User: The target is an HTH cro/C1-type domain-containing protein from Coriobacteriales.

Target sequence: MTHPASPIFRAMKDSAYTTFLAGLGRRLGAVRRSRGLSQERVAQMLDMDRVSIGYIEQGRRSPRLATLYRLATLYDVRVTDFFDFEETADEVLGRLVDDGPEA

Starting nanobody, numbered sequentially: QVQLVESGGGLVQAGGSLRLSCAASGLTFSTYTMGWFRQAPGKEREFVAAIARDGLTSYADSVKGRFTISRDNSKNTQYLQMNSLKPEDTAVYYCAASEGPGLRTSEYYKYWGQGTQVTVSS

This is the structural model for those sequences.
């Protein structure tokens, strides 16, 4: 919700939130891959649309809290493990290290 | 034929440090999640730390900030560096390996070592 009397809040939020979502999405993808699960398999196990998993991992869609809870249970991690990343765009992008051959 | 062998346990004073090692044979190390669990007398076995094949780590709240899990793929060995040890850390420590999507839950771990005793005196 936006309010005309709060232009500072509106001006500062969109790119910061987009950066945060990018970090969260990449972290979720990393955790999924570390469990050996495809997006298709996760969608099947949670009875979710596979496109939704993809968009969430790309940072193009905000996951609901319930979705994060179910993913944490499925991946056998804590929900807080999904937020172990930096919020700044440079730091978030830098933490997704491309450091050689994939396993 | 998968074997996990722990070492590095022993007696240490509170505030001290130990490094546990777990050598694995009969598996391709890069395809497994490796974990540490512990069991104190009269208590259930509990999760301590894990490291996934791609380096993702997770820790029990009681050890986070004090313990560090790592591994050396070339030696097929994982390590648990335990700093700032407390008497409450006294337990038998077990190395474990999982083929599946497990990290923190013991039921996902198929292979287990024999355990190594860690005793922290006050």
């Amino acid at each position: 919700m936006t309010h005309p009397a709060s232009p500072i809040f509106r001006a500062m939020k969109d790119s910061a939130y987009t950066t945060f979502l990018a970090g969260l999405g990449r972290r979720l993808g990393a955790v999924r891959r570390s469990r050996g699960l495809s997006q298709e398999r996760v969608a099947q196990m949670l009875d979710m649309d596979r496109v939704s998993i993809g968009y969430i991992e790309q940072g193009r869609r905000s996951p609901r809290l319930a979705t994060l809870y179910r993913l944490a249970t499925l991946y056998d991690v804590r929900v807080t493990d999904f937020f172990d990343f930096e919020e700044t765009a440079d730091e978030v992008l830098g933490r997704l290290v491309d450091d050689g051959p994939e396993a | 034929q998968v074997q996990l062998v722990e070492s590095g346990g022993g007696l240490v004073q509170a505030g001290g440090s130990l490094r546990l090692s777990c050598a694995a044979s009969g598996l391709t190390f890069s395809t497994y999640t490796m974990g540490w669990f512990r069991q104190a007398p009269g208590k259930e076995r509990e999760f301590v730390a894990a490291i996934a094949r791609d380096g993702l780590t997770s820790y029990a709240d009681s050890v986070k900030g004090r313990f560090t899990i790592s591994r050396d793929n070339s030696k097929n060995t994982q390590y648990l560096q335990m700093n700032s040890l407390k008497p409450e850390d006294t337990a038998v420590y077990y190395c474990a390996a999982s083929e599946g999507p497990g990290l923190r839950t013991s039921e996902y771990y198929k292979y287990w070592g024999q355990g190594t005793q860690v005793t922290v005196s006050s």

Advisor: All structures and binding effects here are inferred by computation, not observed.

User: Gly102 and Leu103, in the binder's CDR3, have no reliable contacts because the starting nanobody can't be placed confidently on the target. What are Gly102Asp and Leu103Ile together likely to do to binding?

Advisor: Likely diminish it. The mutant's placement is also uncertain, so contacts offer no explanation, and the starting design remains the running best.

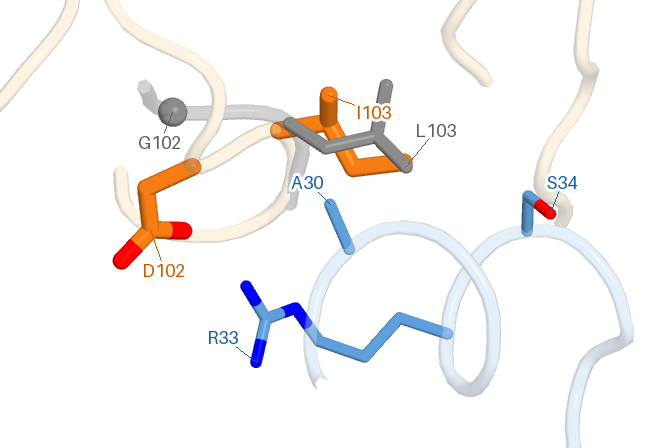
Leu103Ile and Gly102Asp near target Ala30, Arg33 and Ser34, with the old binder laid onto the new pose, old side chains gray, new ones orange and target residues blue. These views use one predicted model apiece and draw its polar contacts as dashes; the description keeps to bonds found in a majority of the models.

User: Arg53, in CDR2, likewise has no known partner. Is an Arg53Asn, Leu103Phe mutant worth synthesizing if my goal is higher predicted affinity?

Advisor: Yes, likely worth it, and it becomes the running best. A credible pose appears, with Phe103 against target Arg35, Asp76 and Val77 and a backbone hydrogen bond to Asp76. Asn53 makes no consistent contact, but either replacement could be responsible.

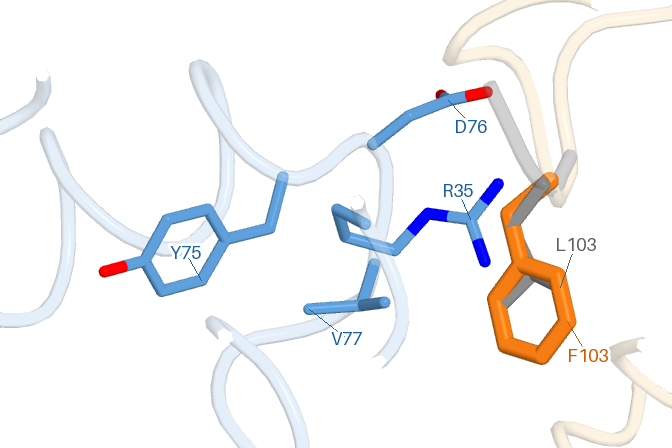
Leu103Phe with target Arg35, Tyr75, Asp76 and Val77.

User: Ser58, in CDR2, hydrogen-bonds to target Asp81. What does Ser58Phe do to the binder's computed affinity?

Advisor: It raises predicted affinity greatly, giving a new running best. Phe58 lies against target Val31, Val77 and Asp81, and covering those greasy valines probably outweighs an exposed hydrogen bond. Binder Leu56 now reaches target Ala30, and binder Lys64 forms a salt bridge with target Asp84, although CDR3 gives up some contacts with Arg35 and Asp76.

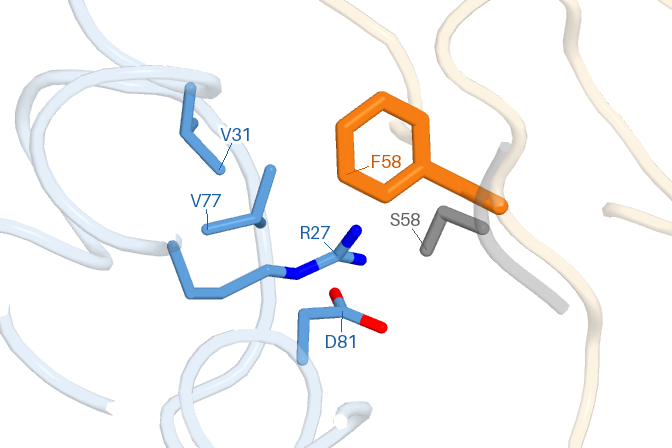
Ser58Phe with target Arg27, Val31, Val77 and Asp81.

User: Consider Gly102Gln, where the glycine only grazes target Arg35, Tyr75 and Asp76. Does it raise, lower or preserve modelled binding?

Advisor: It lowers predicted binding sharply, so Gly102 stays. The mutant has no dependable pose. The loop may need glycine's small size, or a backbone shape that other residues adopt poorly.

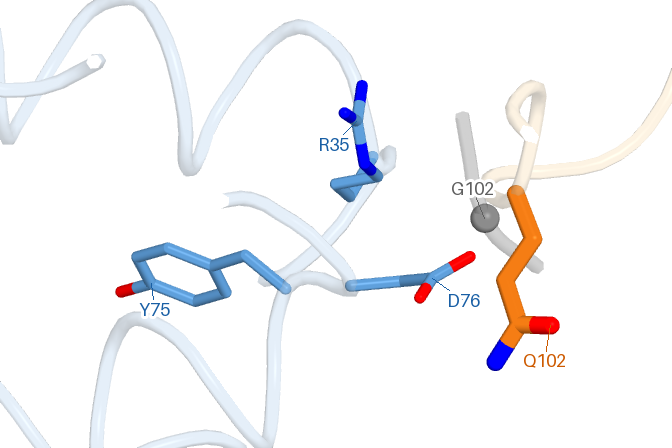
Gly102Gln with target Arg35, Tyr75 and Asp76.

User: Arg104, in CDR3, makes backbone hydrogen bonds with target Asp76, rests on Val77 and the like-charged Arg78, and forms a salt bridge with Asp81. What's Arg104Lys likely to do to binding?

Advisor: Likely diminish it severely, so Arg104 stays. The binder no longer docks convincingly. Lysine keeps the charge, which suggests that arginine's reach and flat, hydrogen-bonding guanidinium group matter too.

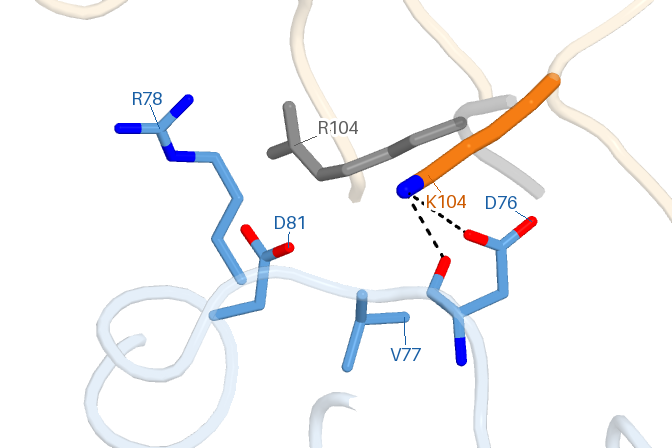
Arg104Lys with target Asp76, Val77, Arg78 and Asp81.

User: Phe103 sits against target Ser34, Arg35 and Val77, with its backbone bonded to Asp76. Is Phe103Gly worth making, going by its predicted binding?

Advisor: No, it is expected to bind much worse and isn't kept. No reliable pose remains. Removing the side chain presumably leaves a gap at the interface and loosens the loop.

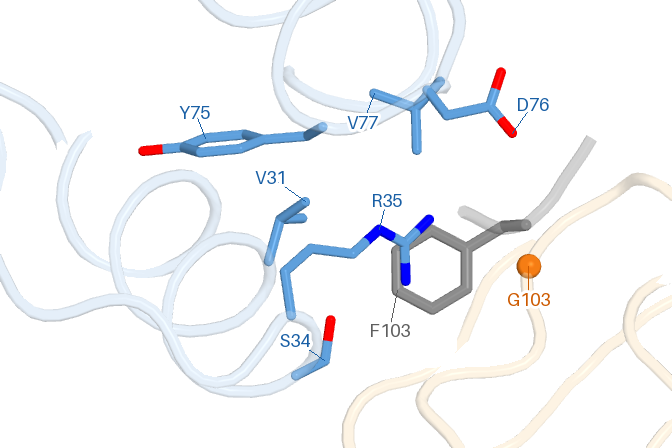
Phe103Gly with target Val31, Ser34, Arg35, Tyr75, Asp76 and Val77.

User: Asp54, in CDR2, touches and hydrogen-bonds to target Ser34, while the backbone of Gly100, in CDR3, bonds to target Arg35. What do Asp54Glu and Gly100Ser do to the modelled affinity?

Advisor: They lower predicted affinity steeply, and both are dropped. The placement becomes uncertain. A longer acid might overshoot Ser34, or serine might strain CDR3, but the effects can't be separated.

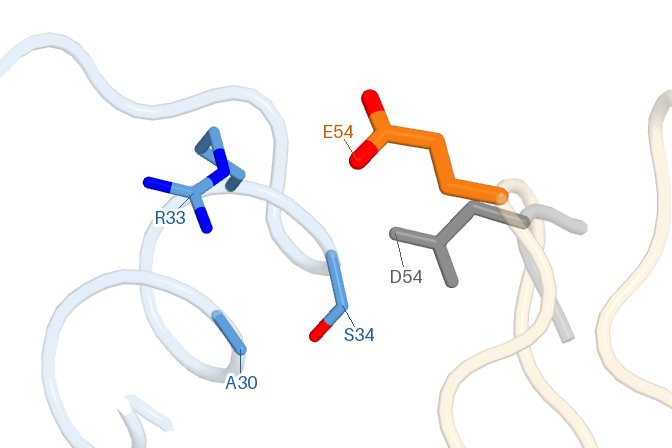
Asp54Glu with target Ala30, Arg33 and Ser34.

User: Consider Ala52Leu with Phe58Leu. The CDR2 alanine brushes target Ser34, and Phe58 covers target Val31, Val77 and Asp81. Is computed binding raised, lowered or preserved?

Advisor: Lowered substantially in the prediction, so neither is kept. No trustworthy pose emerges. Leucine could be too bulky at 52, too small to replace the ring at 58, or both.

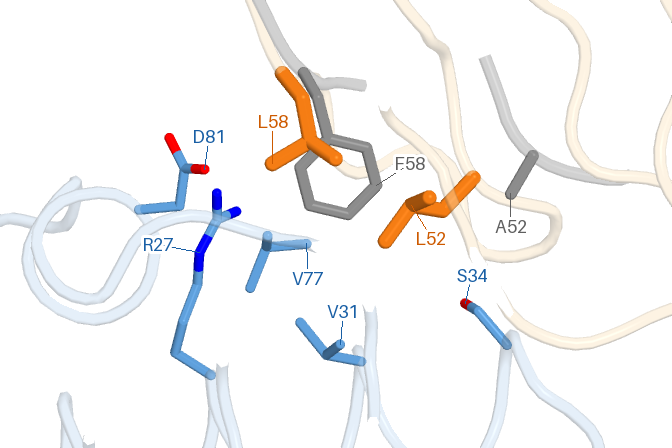
Phe58Leu and Ala52Leu with target Arg27, Val31, Ser34, Val77 and Asp81.

User: Back to Phe103, lying against target Ser34, Arg35 and Val77. What's Phe103Leu, which restores the starting residue, likely to do to binding?

Advisor: Likely enhance it, making this the running best. Leu103 nestles against target Arg35 and Asp76 and keeps the backbone bond to Asp76. Binder Thr33 and the Gly102 backbone gain hydrogen bonds to Arg35, and binder Ala52 closes on Ser34, though Asp54 loses its bond there. A medium-sized side chain seems to fill the space while letting its neighbors settle closer. This also hints that Arg53Asn contributed to the earlier paired gain.

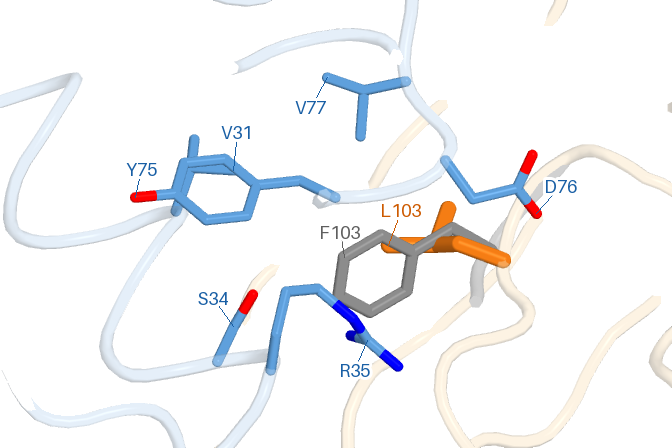
Phe103Leu with target Val31, Ser34, Arg35, Tyr75, Asp76 and Val77.

User: Leu56, in CDR2, lies on target Ala30, Val31 and Ser34. Is Leu56Tyr worth synthesizing if I want a design predicted to bind more tightly?

Advisor: No, it is predicted to bind far worse, so Leu56 stays. Tyr56 touches and hydrogen-bonds to target Arg27 and still meets Ala30 and Ser34, but leaves Val31. Binder Phe58 also loses touch with target Asp81, and Leu103 its packing against Asp76. The ring may be too large for this stretch of helix.

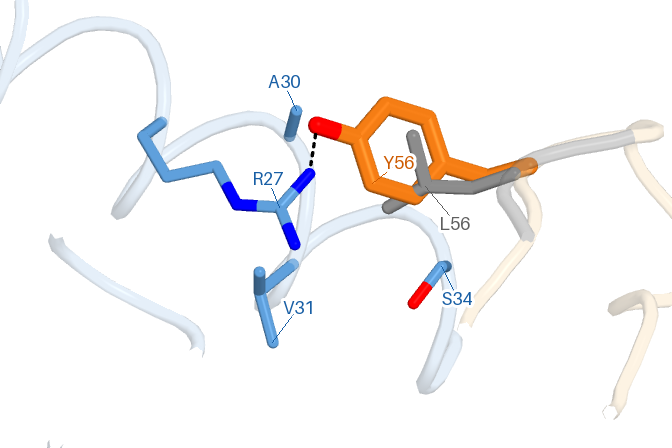
Leu56Tyr with target Arg27, Ala30, Val31 and Ser34.

User: Leu56 and Phe58 share target Val31, with Ala30 and Ser34 on one side and Val77 and Asp81 on the other. What does Leu56Phe plus Phe58Gln do to the expected affinity?

Advisor: It lowers the computed affinity drastically and is discarded. The binder finds no settled position. A ring at 56 could crowd the helix, and polar glutamine could cover the valines poorly, but this mutant doesn't distinguish the two.

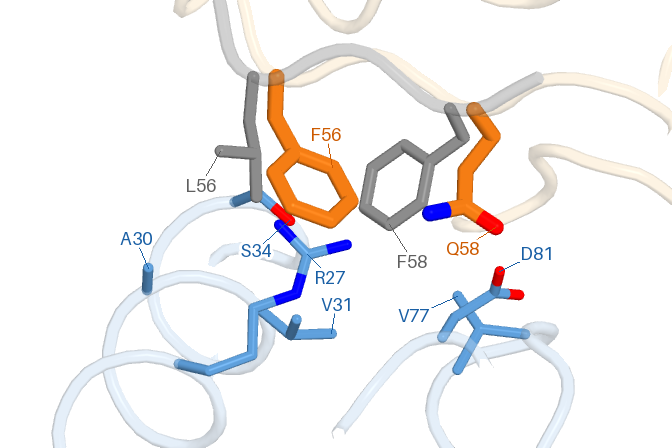
Leu56Phe and Phe58Gln with target Arg27, Ala30, Val31, Ser34, Val77 and Asp81.

User: Consider Thr57Val with Gly102Ser. Thr57, in CDR2, skims target Arg27, and the Gly102 backbone bonds to target Arg35. Does modelled binding rise, fall or hold?

Advisor: It is predicted to fall a long way, so the running best stands. Both contacts survive and only Leu103's packing against target Asp76 goes, which hardly explains the drop. Given the Gly102Gln result, losing glycine is a suspect, though Thr57Val may contribute.

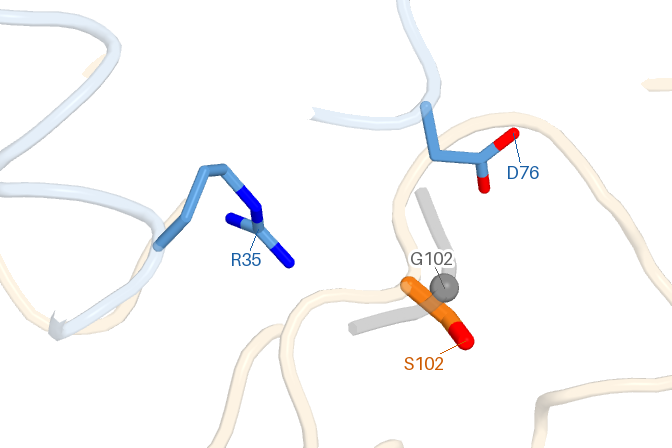
Gly102Ser with target Arg35 and Asp76.

User: Asn53 lightly touches target Ser34, and Pro101, in CDR3, lightly touches target Arg35, Tyr75 and Asp76. What are Asn53Tyr and Pro101Glu likely to do to binding?

Advisor: Likely diminish it, so neither carries forward. Tyr53 hydrogen-bonds to the backbone of target Arg33 and leans on Ser34 and Gly36. Glu101 makes a backbone bond to Arg35, while Leu103 loses its packing against Asp76. With so much gained, the contacts don't account for the decline.

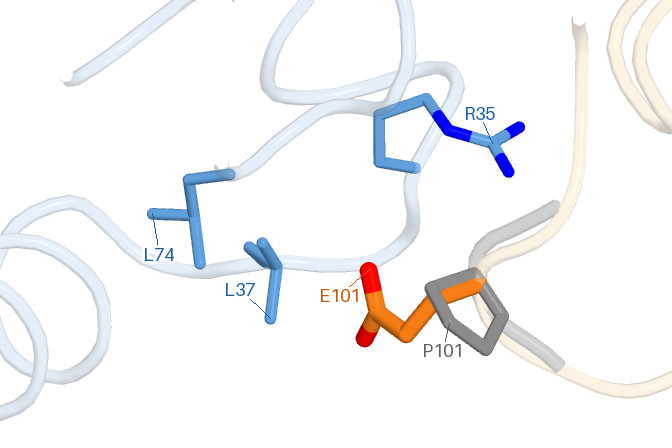
Pro101Glu with target Arg35, Leu37 and Leu74.

User: Phe58 still covers target Val31, Val77 and Asp81. If I want higher computed affinity, is Phe58Tyr worth making?

Advisor: No, it is expected to bind much worse, and Phe58 stays. Tyr58 keeps Val77 and Asp81 and hydrogen-bonds to target Ser34, but loses Val31. Binder Ala52 and Leu103 also lose their packing against Ser34 and Asp76, respectively. Accommodating the hydroxyl probably shifts the ring off its nonpolar seat.

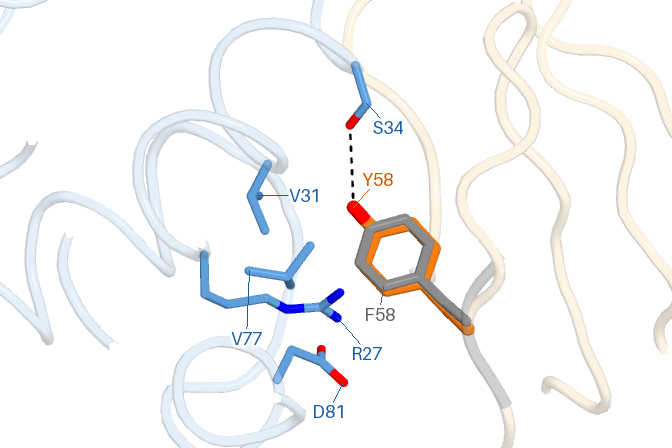
Phe58Tyr with target Arg27, Val31, Ser34, Val77 and Asp81.

User: The binder's neighboring Tyr59 just reaches target Arg78. What does Tyr59Phe do to the modelled affinity?

Advisor: Nothing meaningful; predicted affinity holds steady and the running best keeps Tyr59. Phe59 has no lasting target contact, so the hydroxyl appears dispensable. Leu103 loses its packing against target Asp76 here too, which argues against that loss explaining the earlier drops.

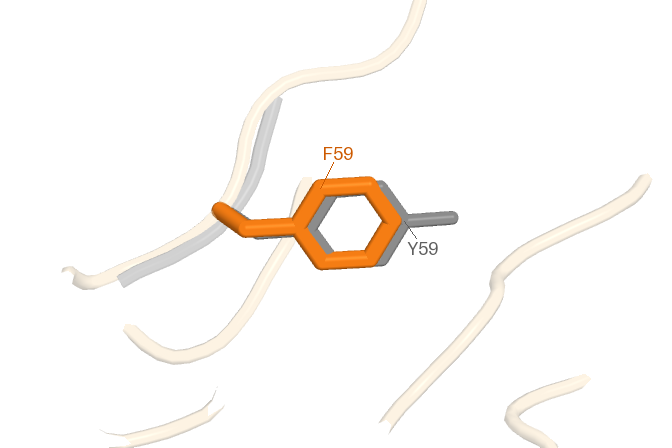
Tyr59Phe, with no target residue close enough to be drawn.

User: Consider Leu56Phe with Tyr108Arg. Leu56 rests on target Ala30, Val31 and Ser34, and Tyr108, in CDR3, on target Asp76. Is the pair expected to raise, lower or preserve binding?

Advisor: It lowers modelled binding heavily and is set aside. The pose becomes unreliable. This fits the other mutants with a ring at 56, but alone it can't clear Tyr108Arg.

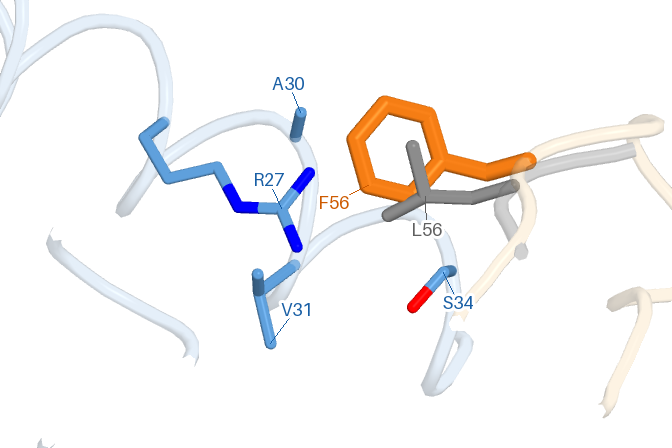
Leu56Phe with target Arg27, Ala30, Val31 and Ser34.

User: Pro101 skirts target Arg35, Tyr75 and Asp76, and Tyr108 leans on that same aspartate. What's Pro101Ala with Tyr108Arg likely to do to binding?

Advisor: Likely nothing, so the running best is unchanged. Arg108 still contacts Asp76, and the backbones of Ala101 and Gly100 gain hydrogen bonds to Arg35 without net benefit. Arginine seems tolerated at 108, which points to Leu56Phe as the main problem in the previous mutant.

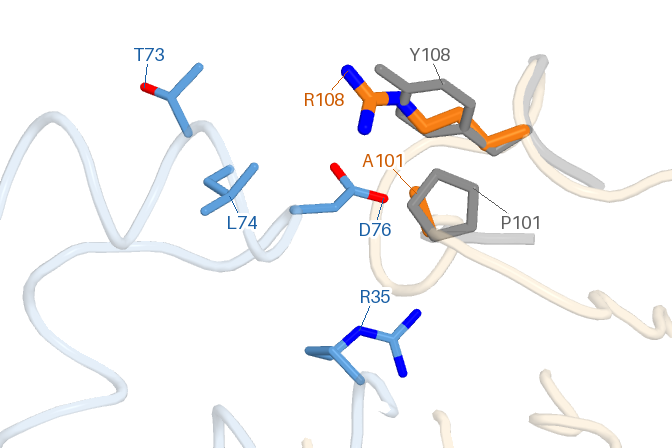
Pro101Ala and Tyr108Arg with target Arg35, Thr73, Leu74 and Asp76.

User: Phe58 sits on target Val31, Val77 and Asp81, while Ser106, in CDR3, has no regular partner. Is Phe58Ser with Ser106Pro worth synthesizing, judging by predicted affinity?

Advisor: No, it is predicted to bind far worse and isn't adopted. Ser58 hydrogen-bonds to Asp81 but leaves the valines, and Pro106 makes no stable contact. Binder Asp54 regains its bond to target Ser34, but the binder-to-target contacts from Ala52 to Ser34, Leu56 to Ala30 and Lys64 to Asp84 disappear. This largely mirrors Ser58Phe, so losing the ring is the likely cause, though proline may add to it.

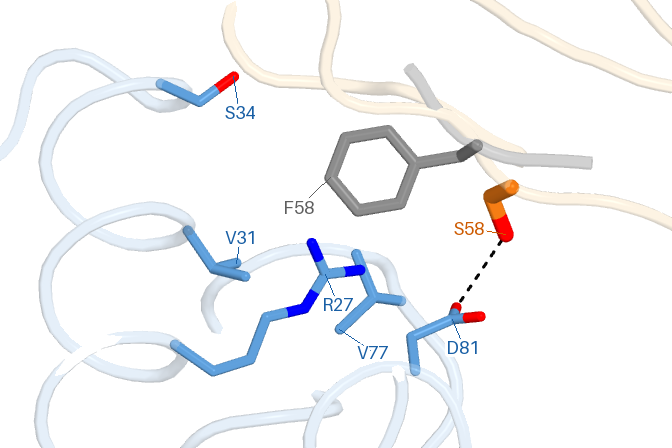
Phe58Ser with target Arg27, Val31, Ser34, Val77 and Asp81.

User: Which design is best overall?

Advisor: The one carrying Arg53Asn and Ser58Phe, with position 103 back at leucine. It has a confidently modelled interface and is predicted to bind far better than the start.

Final sequence: QVQLVESGGGLVQAGGSLRLSCAASGLTFSTYTMGWFRQAPGKEREFVAAIANDGLTFYADSVKGRFTISRDNSKNTQYLQMNSLKPEDTAVYYCAASEGPGLRTSEYYKYWGQGTQVTVSS

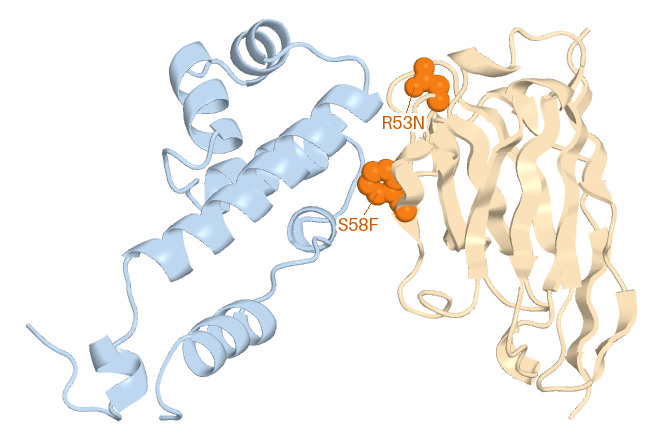
The whole final complex, with the target pale blue, the binder pale orange and side chains that differ from the start as orange spheres.

User: What does this target want from a binder?

Advisor: The predictions favor nonpolar cover from CDR2, with phenylalanine at 58 over target Val31 and Val77, and leucine at 56 against target Ala30, Val31 and Ser34. In CDR3 they favor glycine at 102, a medium-sized hydrophobic residue at 103, and arginine at 104 to pair with target Asp81. That loop's backbone hydrogen-bonds to target Arg35 and Asp76, supported by binder Thr33 and Thr105, respectively. The binder's Ala52 and Asp54 meet target Ser34, and its framework residues Asp61 and Lys64 form salt bridges with target Arg78 and Asp84.

Positions 59, 101 and 108 appear to tolerate some change, though none of it helps. The predictions argue against rings at 56, polar groups at 58, any side chain at 102, glycine at 103 and lysine at 104. Above all, they disfavor trading nonpolar contact with target Val31 for an extra hydrogen bond.